Mutating a minibinder against the VIT domain of rat VWA5A

The target is the VIT domain of von Willebrand factor A domain-containing protein 5A from Rattus norvegicus.

Target sequence: MEHHWGLITGNKEKVPLKSISVTLSINDFVAAVAATLHYENEEKVPIEAMFVFPMDEDSAVYSFEALVDGKKIVAELQDKTKAHSKYEEALSQGHQAYLLEEDDYSRDVFSCNVGNLQPGTKVAVTLRYVQ

Starting minibinder sequence: SNAGARIVVDAKNVSPIIFRVKAERRSPISATIELHASFDEDTGKWIIELLSAEARSGDGIIEVYADFIDADTDEVTEVVLDFEVDGDNITLLN

Backbone model:
């Protein structure tokens, strides 16, 4: 939720970040950021994890990908109205929902379930946004 | 380009790191900057390394903000890297 950023388990434990690689592209009045965050499950047990990222009001995410144990996960990005409707629809159908809008006037929250991570599994999360 | 520059950041329990970019333009800027930050287990601190910075055109200052977020407390340690762009030249200041 609002107090839990990064790669988070179901017990609200947080997976430590190992590294980040960033490409910043500035073209006139638009700045684009491509960030790849590297995580590893260093626990000796499997964990279920979700990636949660704060967005300031001047930023717009246009791409999310995760590479988990060779498997690529791509999340669809929605505006607030569509995301809220799809969240409610997913819950009513028993599906997993991954977006929760923050009440803070200046910030949205992006989230995506990355699934079960076996011990030693490495995760690379790539997030692309413009500012 | 100041490729190879390294900045030490004393931040704990980091996840995530959020990068933000602002520019103070005297003319439109076209540039690409590549950075890598990693946790150095030997020192217990983070290292930001400038891998490359290339300007194609422009005049002004690019400010790169890196916010290291404490995963437990949400405390932010912020680092700012300033790049001066002068035509096709870009220099990390400091």
């Amino acid at each position: 939720m609002e107090h839990h950023w990064g790669l988070i388990t179901g017990n609200k434990e947080k997976v430590p970040l190992k590294s980040i690689s960033v490409t910043l592209s500035i073209n006139d009045f638009v700045a684009a950021v491509a960030a790849t965050l590297h995580y590893e499950n260093e626990e000796k047990v499997p964990i279920e994890a979700m990636f949660v990222f704060p967005m300031d009001e001047d930023s717009a995410v246009y791409s999310f990908e995760a590479l988990v144990d060779g498997k690529k996960i791509v999340a669809e990005l929605q505006d607030k109205t569509k995301a809220h409707s799809k969240y409610e629809e997913a819950l009513s159908q028993g599906h997993q929902a991954y977006l929760l809008e923050e009440d803070d006037y200046s910030r949205d929250v992006f989230s995506c379930n990355v699934g079960n991570l076996q011990p030693g599994t490495k995760v690379a999360v790539t997030l692309r946004y413009v500012q | 380009s100041n490729a190879g520059a390294r900045i030490v950041v004393d931040a704990k329990n980091v996840s995530p790191i959020i990068f933000r970019v602002k520019a103070e333009r005297r003319s439109p800027i076209s540039a690409t900057i590549e950075l890598h930050a990693s946790f150095d287990e030997d020192t217990g601190k983070w290292i930001i390394e400038l891998l490359s910075a290339e300007a194609r055109s422009g005049d002004g200052i690019i400010e790169v903000y890196a916010d290291f977020i404490d995963a437990d407390t949400d405390e932010v340690t912020e680092v700012v890297l300033d790049f001066e762009v002068d035509g096709d030249n870009i220099t990390l200041l400091n």

Every structure and binding effect here is a plausible estimate from structure prediction, and none has been measured.

The first step is F19H+A37W+D74T, and the prediction is impaired binding relative to the template, meaning the best design so far. Binder Phe19 lies against target Ile20 and Val22, whereas the smaller, more polar histidine loses Ile20. Binder Trp37 adds side-chain contact with that same isoleucine, and Thr74 only grazes target His3, against which Asp74 rested. Nearby, the binder loses contacts with target Leu17 and Phe53. Disturbed hydrophobic packing is a likely cause, though no single mutation can be blamed. The starting design remains the template.

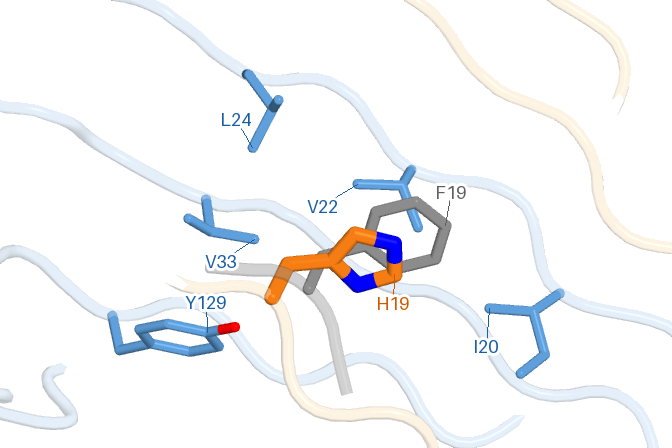
F19H near target Ile20, Val22 and Tyr129, with the old side chain gray, the new one orange and target residues blue. The close-ups each come from a single predicted structure, whose polar contacts are dashed; the description keeps to bonds found in a majority of the models.

Bearing the A23Q mutation, the binder is predicted to bind slightly more strongly. Ala23, in its second strand, has no lasting contact with the target. The longer glutamine reaches a target loop and hydrogen bonds to the backbone of Asp28. Binder Arg25 also gains a salt bridge to Asp28, while binder Val21 loses contact with target Ile26. The added polar contacts probably outweigh that loss, and A23Q enters the template.

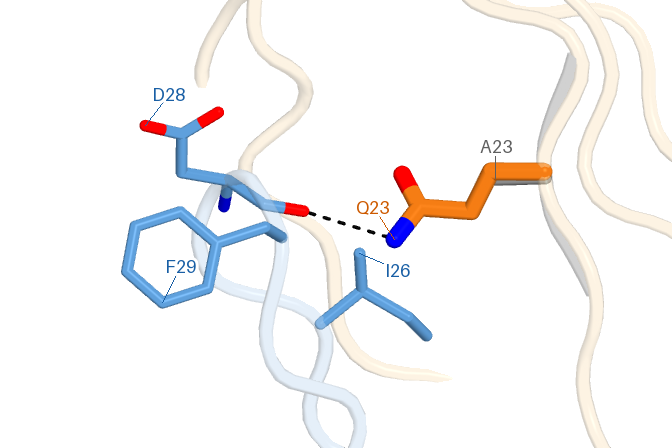
A23Q with target Ile26, Asp28 and Phe29.

The computed affinity of the P28Y variant, set against the template, comes out about even. Pro28 sits in a binder loop against target Asp28, and tyrosine extends that contact to target Phe29. However, the Arg25 salt bridge disappears, as does the contact between binder Ile18 and target Pro54. Gains and losses may cancel, and proline stays.

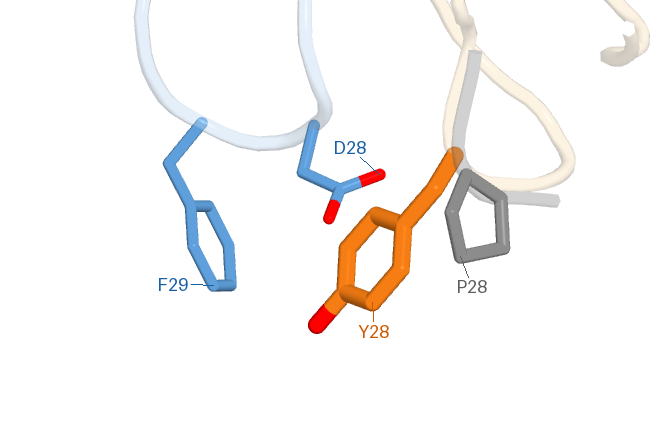
P28Y with target Asp28 and Phe29.

H36Q is expected to leave binding much as it is. His36, in the binder's third strand, hydrogen bonds to target Ser21 and to the backbone of target Ile20. Glutamine, which offers similar polar groups, keeps only the Ser21 bond, and binder Asp74 ends up near the like charge of target Glu2. The lost bond appears to matter little. The template is unchanged.

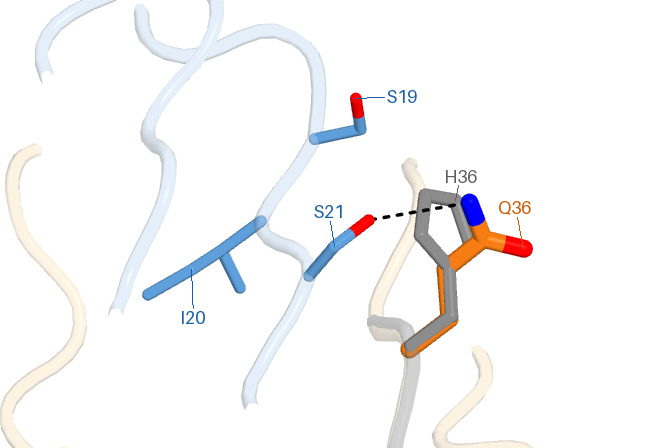
H36Q with target Ser19, Ile20 and Ser21.

The P16I+S30N+K45D variant is modelled as a stronger binder than the template. In the binder's second strand, Pro16 touches target Trp5 and Phe53. Isoleucine keeps both and also reaches target Gly6, Leu37 and Phe51, while binder Ile69 joins in against Trp5. A branched hydrocarbon side chain suits this largely aromatic patch, and isoleucine fits a strand better than proline does. Binder Asn30 loses the hydrogen bond that serine made to target Asn27, and position 45 has no stable target contact in either form. The contacts suggest P16I as the main contributor, but this step does not isolate it. All three mutations are carried forward.

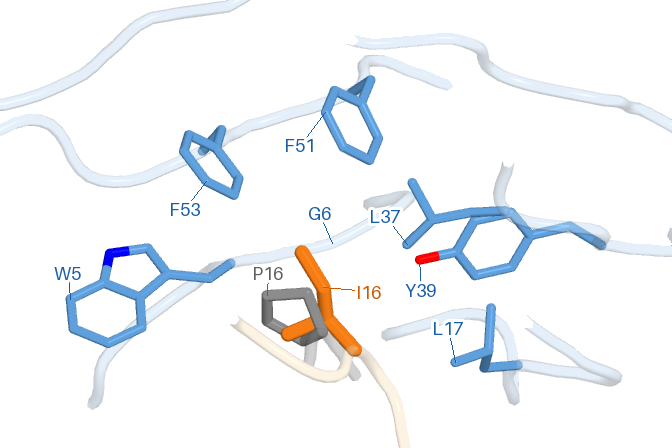
P16I among target Trp5, Gly6, Leu37, Phe51 and Phe53.

For H36I+I62W+I69F, the prediction is essentially unaltered binding. Binder Ile36 cannot form the histidine's side-chain hydrogen bonds. In the fifth strand, Trp62 keeps the contact with target Ile26 and adds target Phe29, while Phe69 meets target Trp5 as isoleucine did. Binder Gln23 and Arg25 lose their bonds to the backbone of target Asp28, and binder Arg26 replaces Arg25 against Phe29. The variant seems to trade contacts without net benefit, and it is set aside.

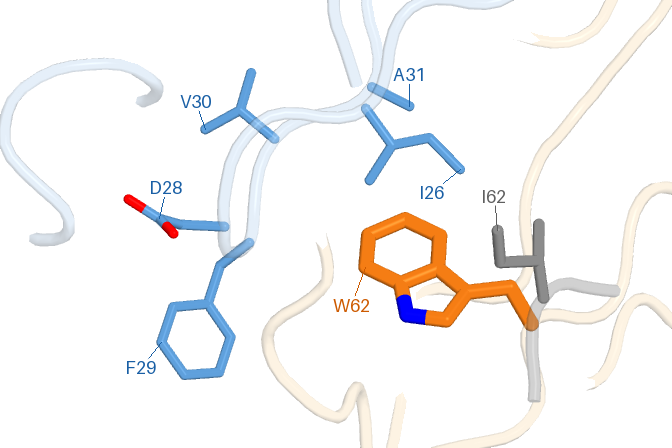
I62W with target Ile26, Phe29 and Ala31.

With the S27R mutation, the binder holds the target with about the same predicted strength. Neither serine nor arginine at binder position 27 engages the target steadily, so the new charge presumably finds no partner. Elsewhere, binder Ala71 gains contact with target Lys14, and Arg25 loses its bond to the target backbone. Serine is retained.

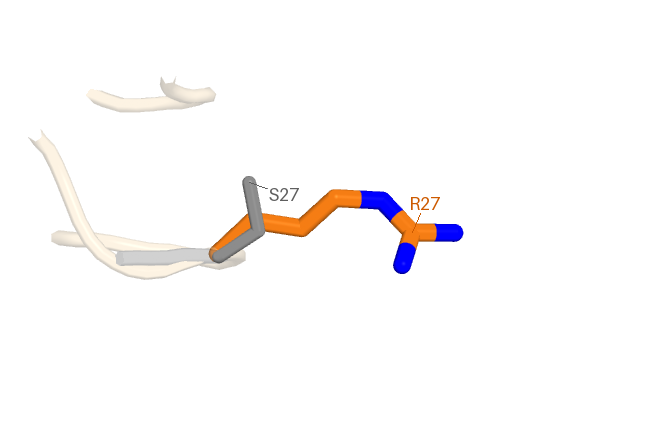
S27R on the binder, with no target residue close enough to be drawn.

Set against the template, S15D+I16L+Q23V comes out roughly level in computed affinity. Binder Asp15 exchanges serine's contact with target Lys14 for a hydrogen bond to target His4. Leu16 stays in the aromatic patch but, being branched differently, misses target Leu37. Val23 gives up the bond to target Asp28 and rests on target Ile26. The backbone bond between binder Val14 and target Leu17 is lost, and the salt bridge to Lys14 passes from binder Asp74 to Asp72. These exchanges may offset one another, and none of the mutations is kept.

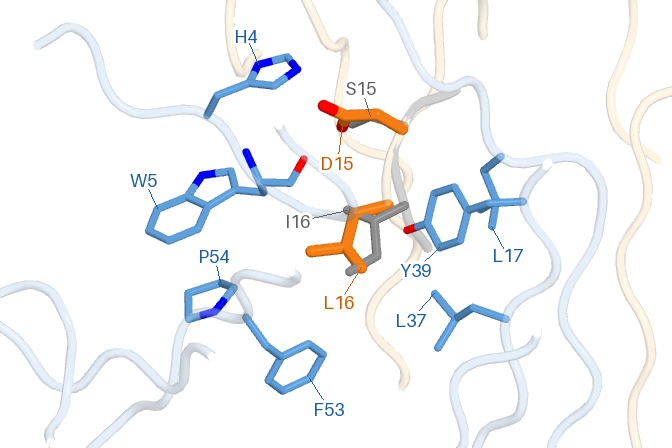
I16L and S15D with target His4, Trp5, Leu37, Tyr39 and Phe53.

S15D+I16L+I18M is expected to weaken binding. Binder Leu16 again misses target Leu37, though it reaches Pro54, and binder Met18 touches target Phe53 and Pro54 as isoleucine did. The Val14 backbone bond and the Asp74 salt bridge are lost again. This time there is no His4 bond or replacement salt bridge, and binder Glu41 approaches the like charge of target Glu42. The shared losses may simply go uncompensated. Because this variant also lacks Q23V, the difference from the previous step cannot be assigned to I18M alone. The template stands.

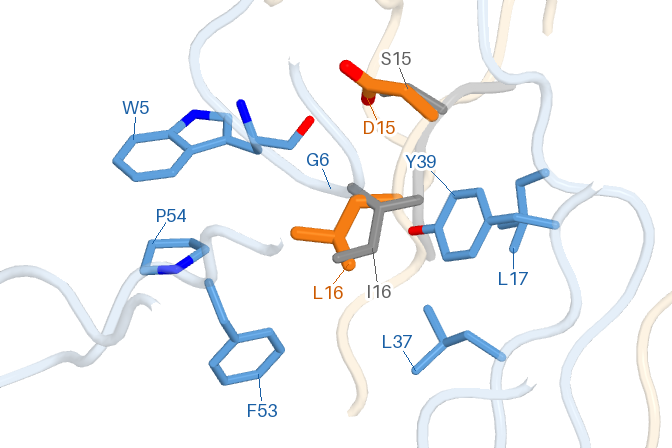
I16L and S15D with target Trp5, Leu37, Tyr39, Phe53 and Pro54.

The R25M+I29S+S38E variant is predicted to differ little from the template in binding. Binder Met25 abandons the arginine's contacts with target Asp28 and Phe29. Binder Ser29 loses the packing against target Ile26, but keeps the backbone pairing with Asp28 and adds a hydrogen bond there. Binder Glu38 settles against target Ser19, which serine only brushed. Binder Gln23 now covers Ile26 and Asn30 bonds to target Asn27, so neighbours may make up the losses. The mutations are not adopted.

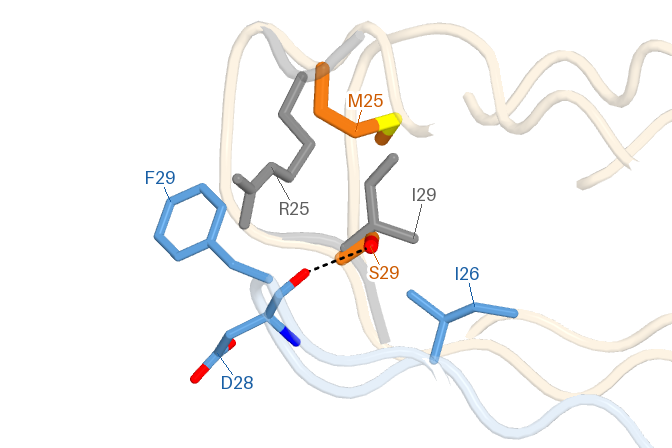
I29S and R25M with target Ile26, Asp28 and Phe29.

The computed result for A37L is practically unchanged binding. Binder position 37 pairs with target Ile20 through the backbone, as either side chain allows. Leucine adds hydrophobic contact with Ile20, but binder His36 loses its bond to that residue and Ile69 leaves target Trp5. There seems to be room for a larger residue but little reward, and alanine stays.

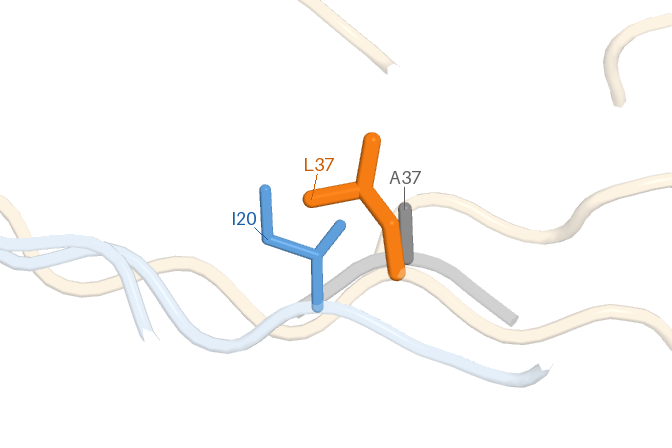
A37L with target Ile20.

Carrying E34Q+V76I+D82F, the binder is predicted to bind slightly more strongly. In its third strand, neutral Gln34 lies against target Thr23, which glutamate hardly reached. In the sixth strand, Ile76 just brushes target His3, and position 82 still makes no stable target contact. Binder Asp74 gains contact with target Glu2 and His3, including a hydrogen bond to the His3 backbone, while Arg25 loses its bond to the backbone of target Asp28. The closer packing may help, as may removing negative charge from a binder whose target is acidic overall, but the contributions cannot be separated. All three mutations enter the template.

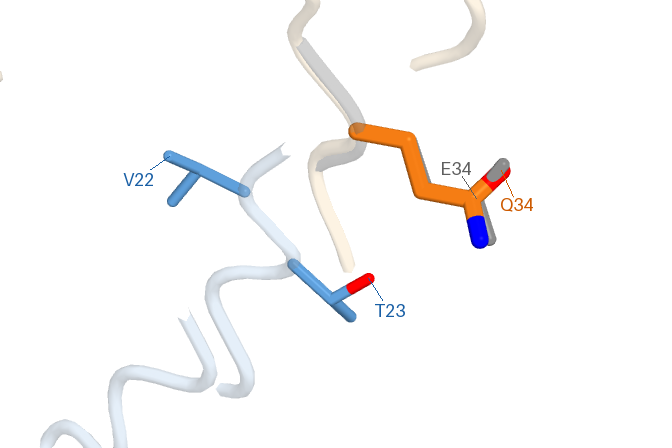
E34Q with target Val22 and Thr23.

The modelled affinity of S15I+F19W+A37Q comes out behind that of the template. Binder Ile15 adds contact with target Val15, and Gln37 with target Ile20. Binder Trp19, however, loses Ile20, and both Ile16 and Ile18 lose target Trp5. As in the first step, Phe19 is replaced, position 37 grows, and nearby hydrophobic contacts fall away. Since A37L alone is tolerated, suspicion falls on position 19, although glutamine or tryptophan at 37 need not behave like leucine, and Ile15 may contribute. The variant is dropped.

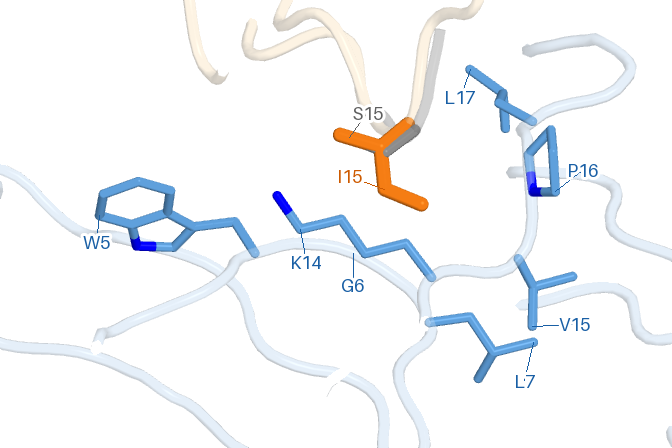
S15I with target Trp5, Lys14, Val15 and Leu17.

D74L is expected to leave binding about where it is. Binder Asp74 touches target Glu2 and His3, bonds to the His3 backbone and forms a salt bridge with target Lys14. Leucine keeps only the Glu2 contact. New hydrogen bonds elsewhere, including a backbone pairing of binder Phe39 with target Lys18, may compensate, and charged contacts often yield little once the cost of shedding water is paid. Aspartate is retained.

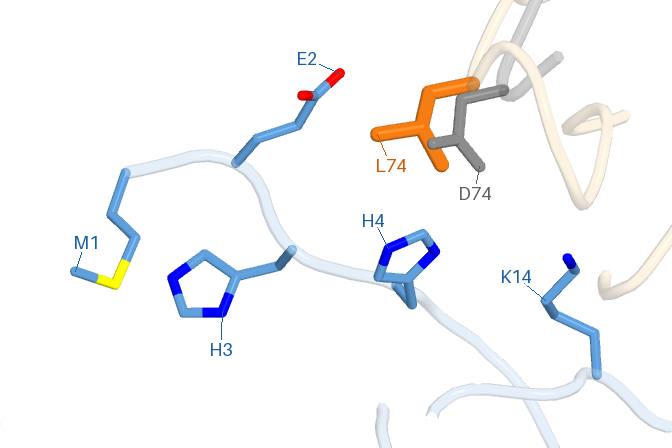
D74L with target Glu2, His3 and Lys14.

The best design overall carries P16I+A23Q+S30N+E34Q+K45D+V76I+D82F. It is predicted to bind far better than the starting design, and its interface is modelled with confidence.

Final sequence: SNAGARIVVDAKNVSIIIFRVKQERRSPINATIQLHASFDEDTGDWIIELLSAEARSGDGIIEVYADFIDADTDEITEVVLFFEVDGDNITLLN

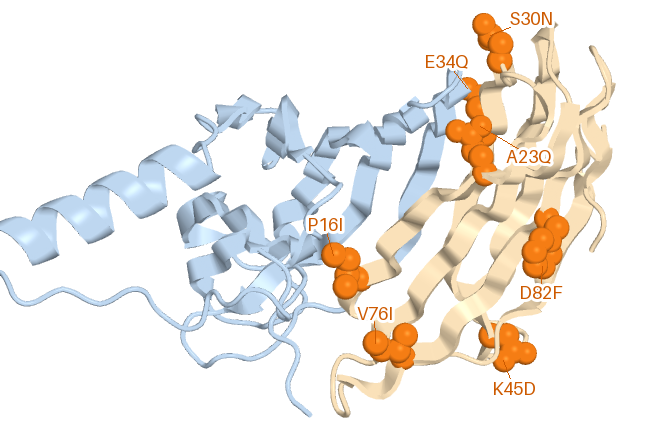
The whole final complex, with the target pale blue, the binder pale orange and side chains that differ from the start as orange spheres.

The predictions favor a binder that pairs its backbone with the target's: binder residues 29, 31, 33, 35 and 37 run along target Asp28 back to Ile20. Alongside, the binder's second strand supplies hydrophobic side chains. Ile16 and Ile18 meet the patch around target Trp5 and Phe53, Ile17 and Phe19 cover target Leu17, Ile20 and Val22, and Val21 meets target Leu24 and Ala31. Glutamine at binder position 23 gives a slight gain, probably by reaching the backbone of target Asp28, and a neutral glutamine at 34 may also help.

The predictions argue against combinations that replace binder Phe19 while enlarging Ala37, or that loosen the contacts of residues 14 to 18 without compensation. They show little return from extra bulk at binder positions 28, 37, 62 and 69, or from a charge at 27 that finds no partner on the target.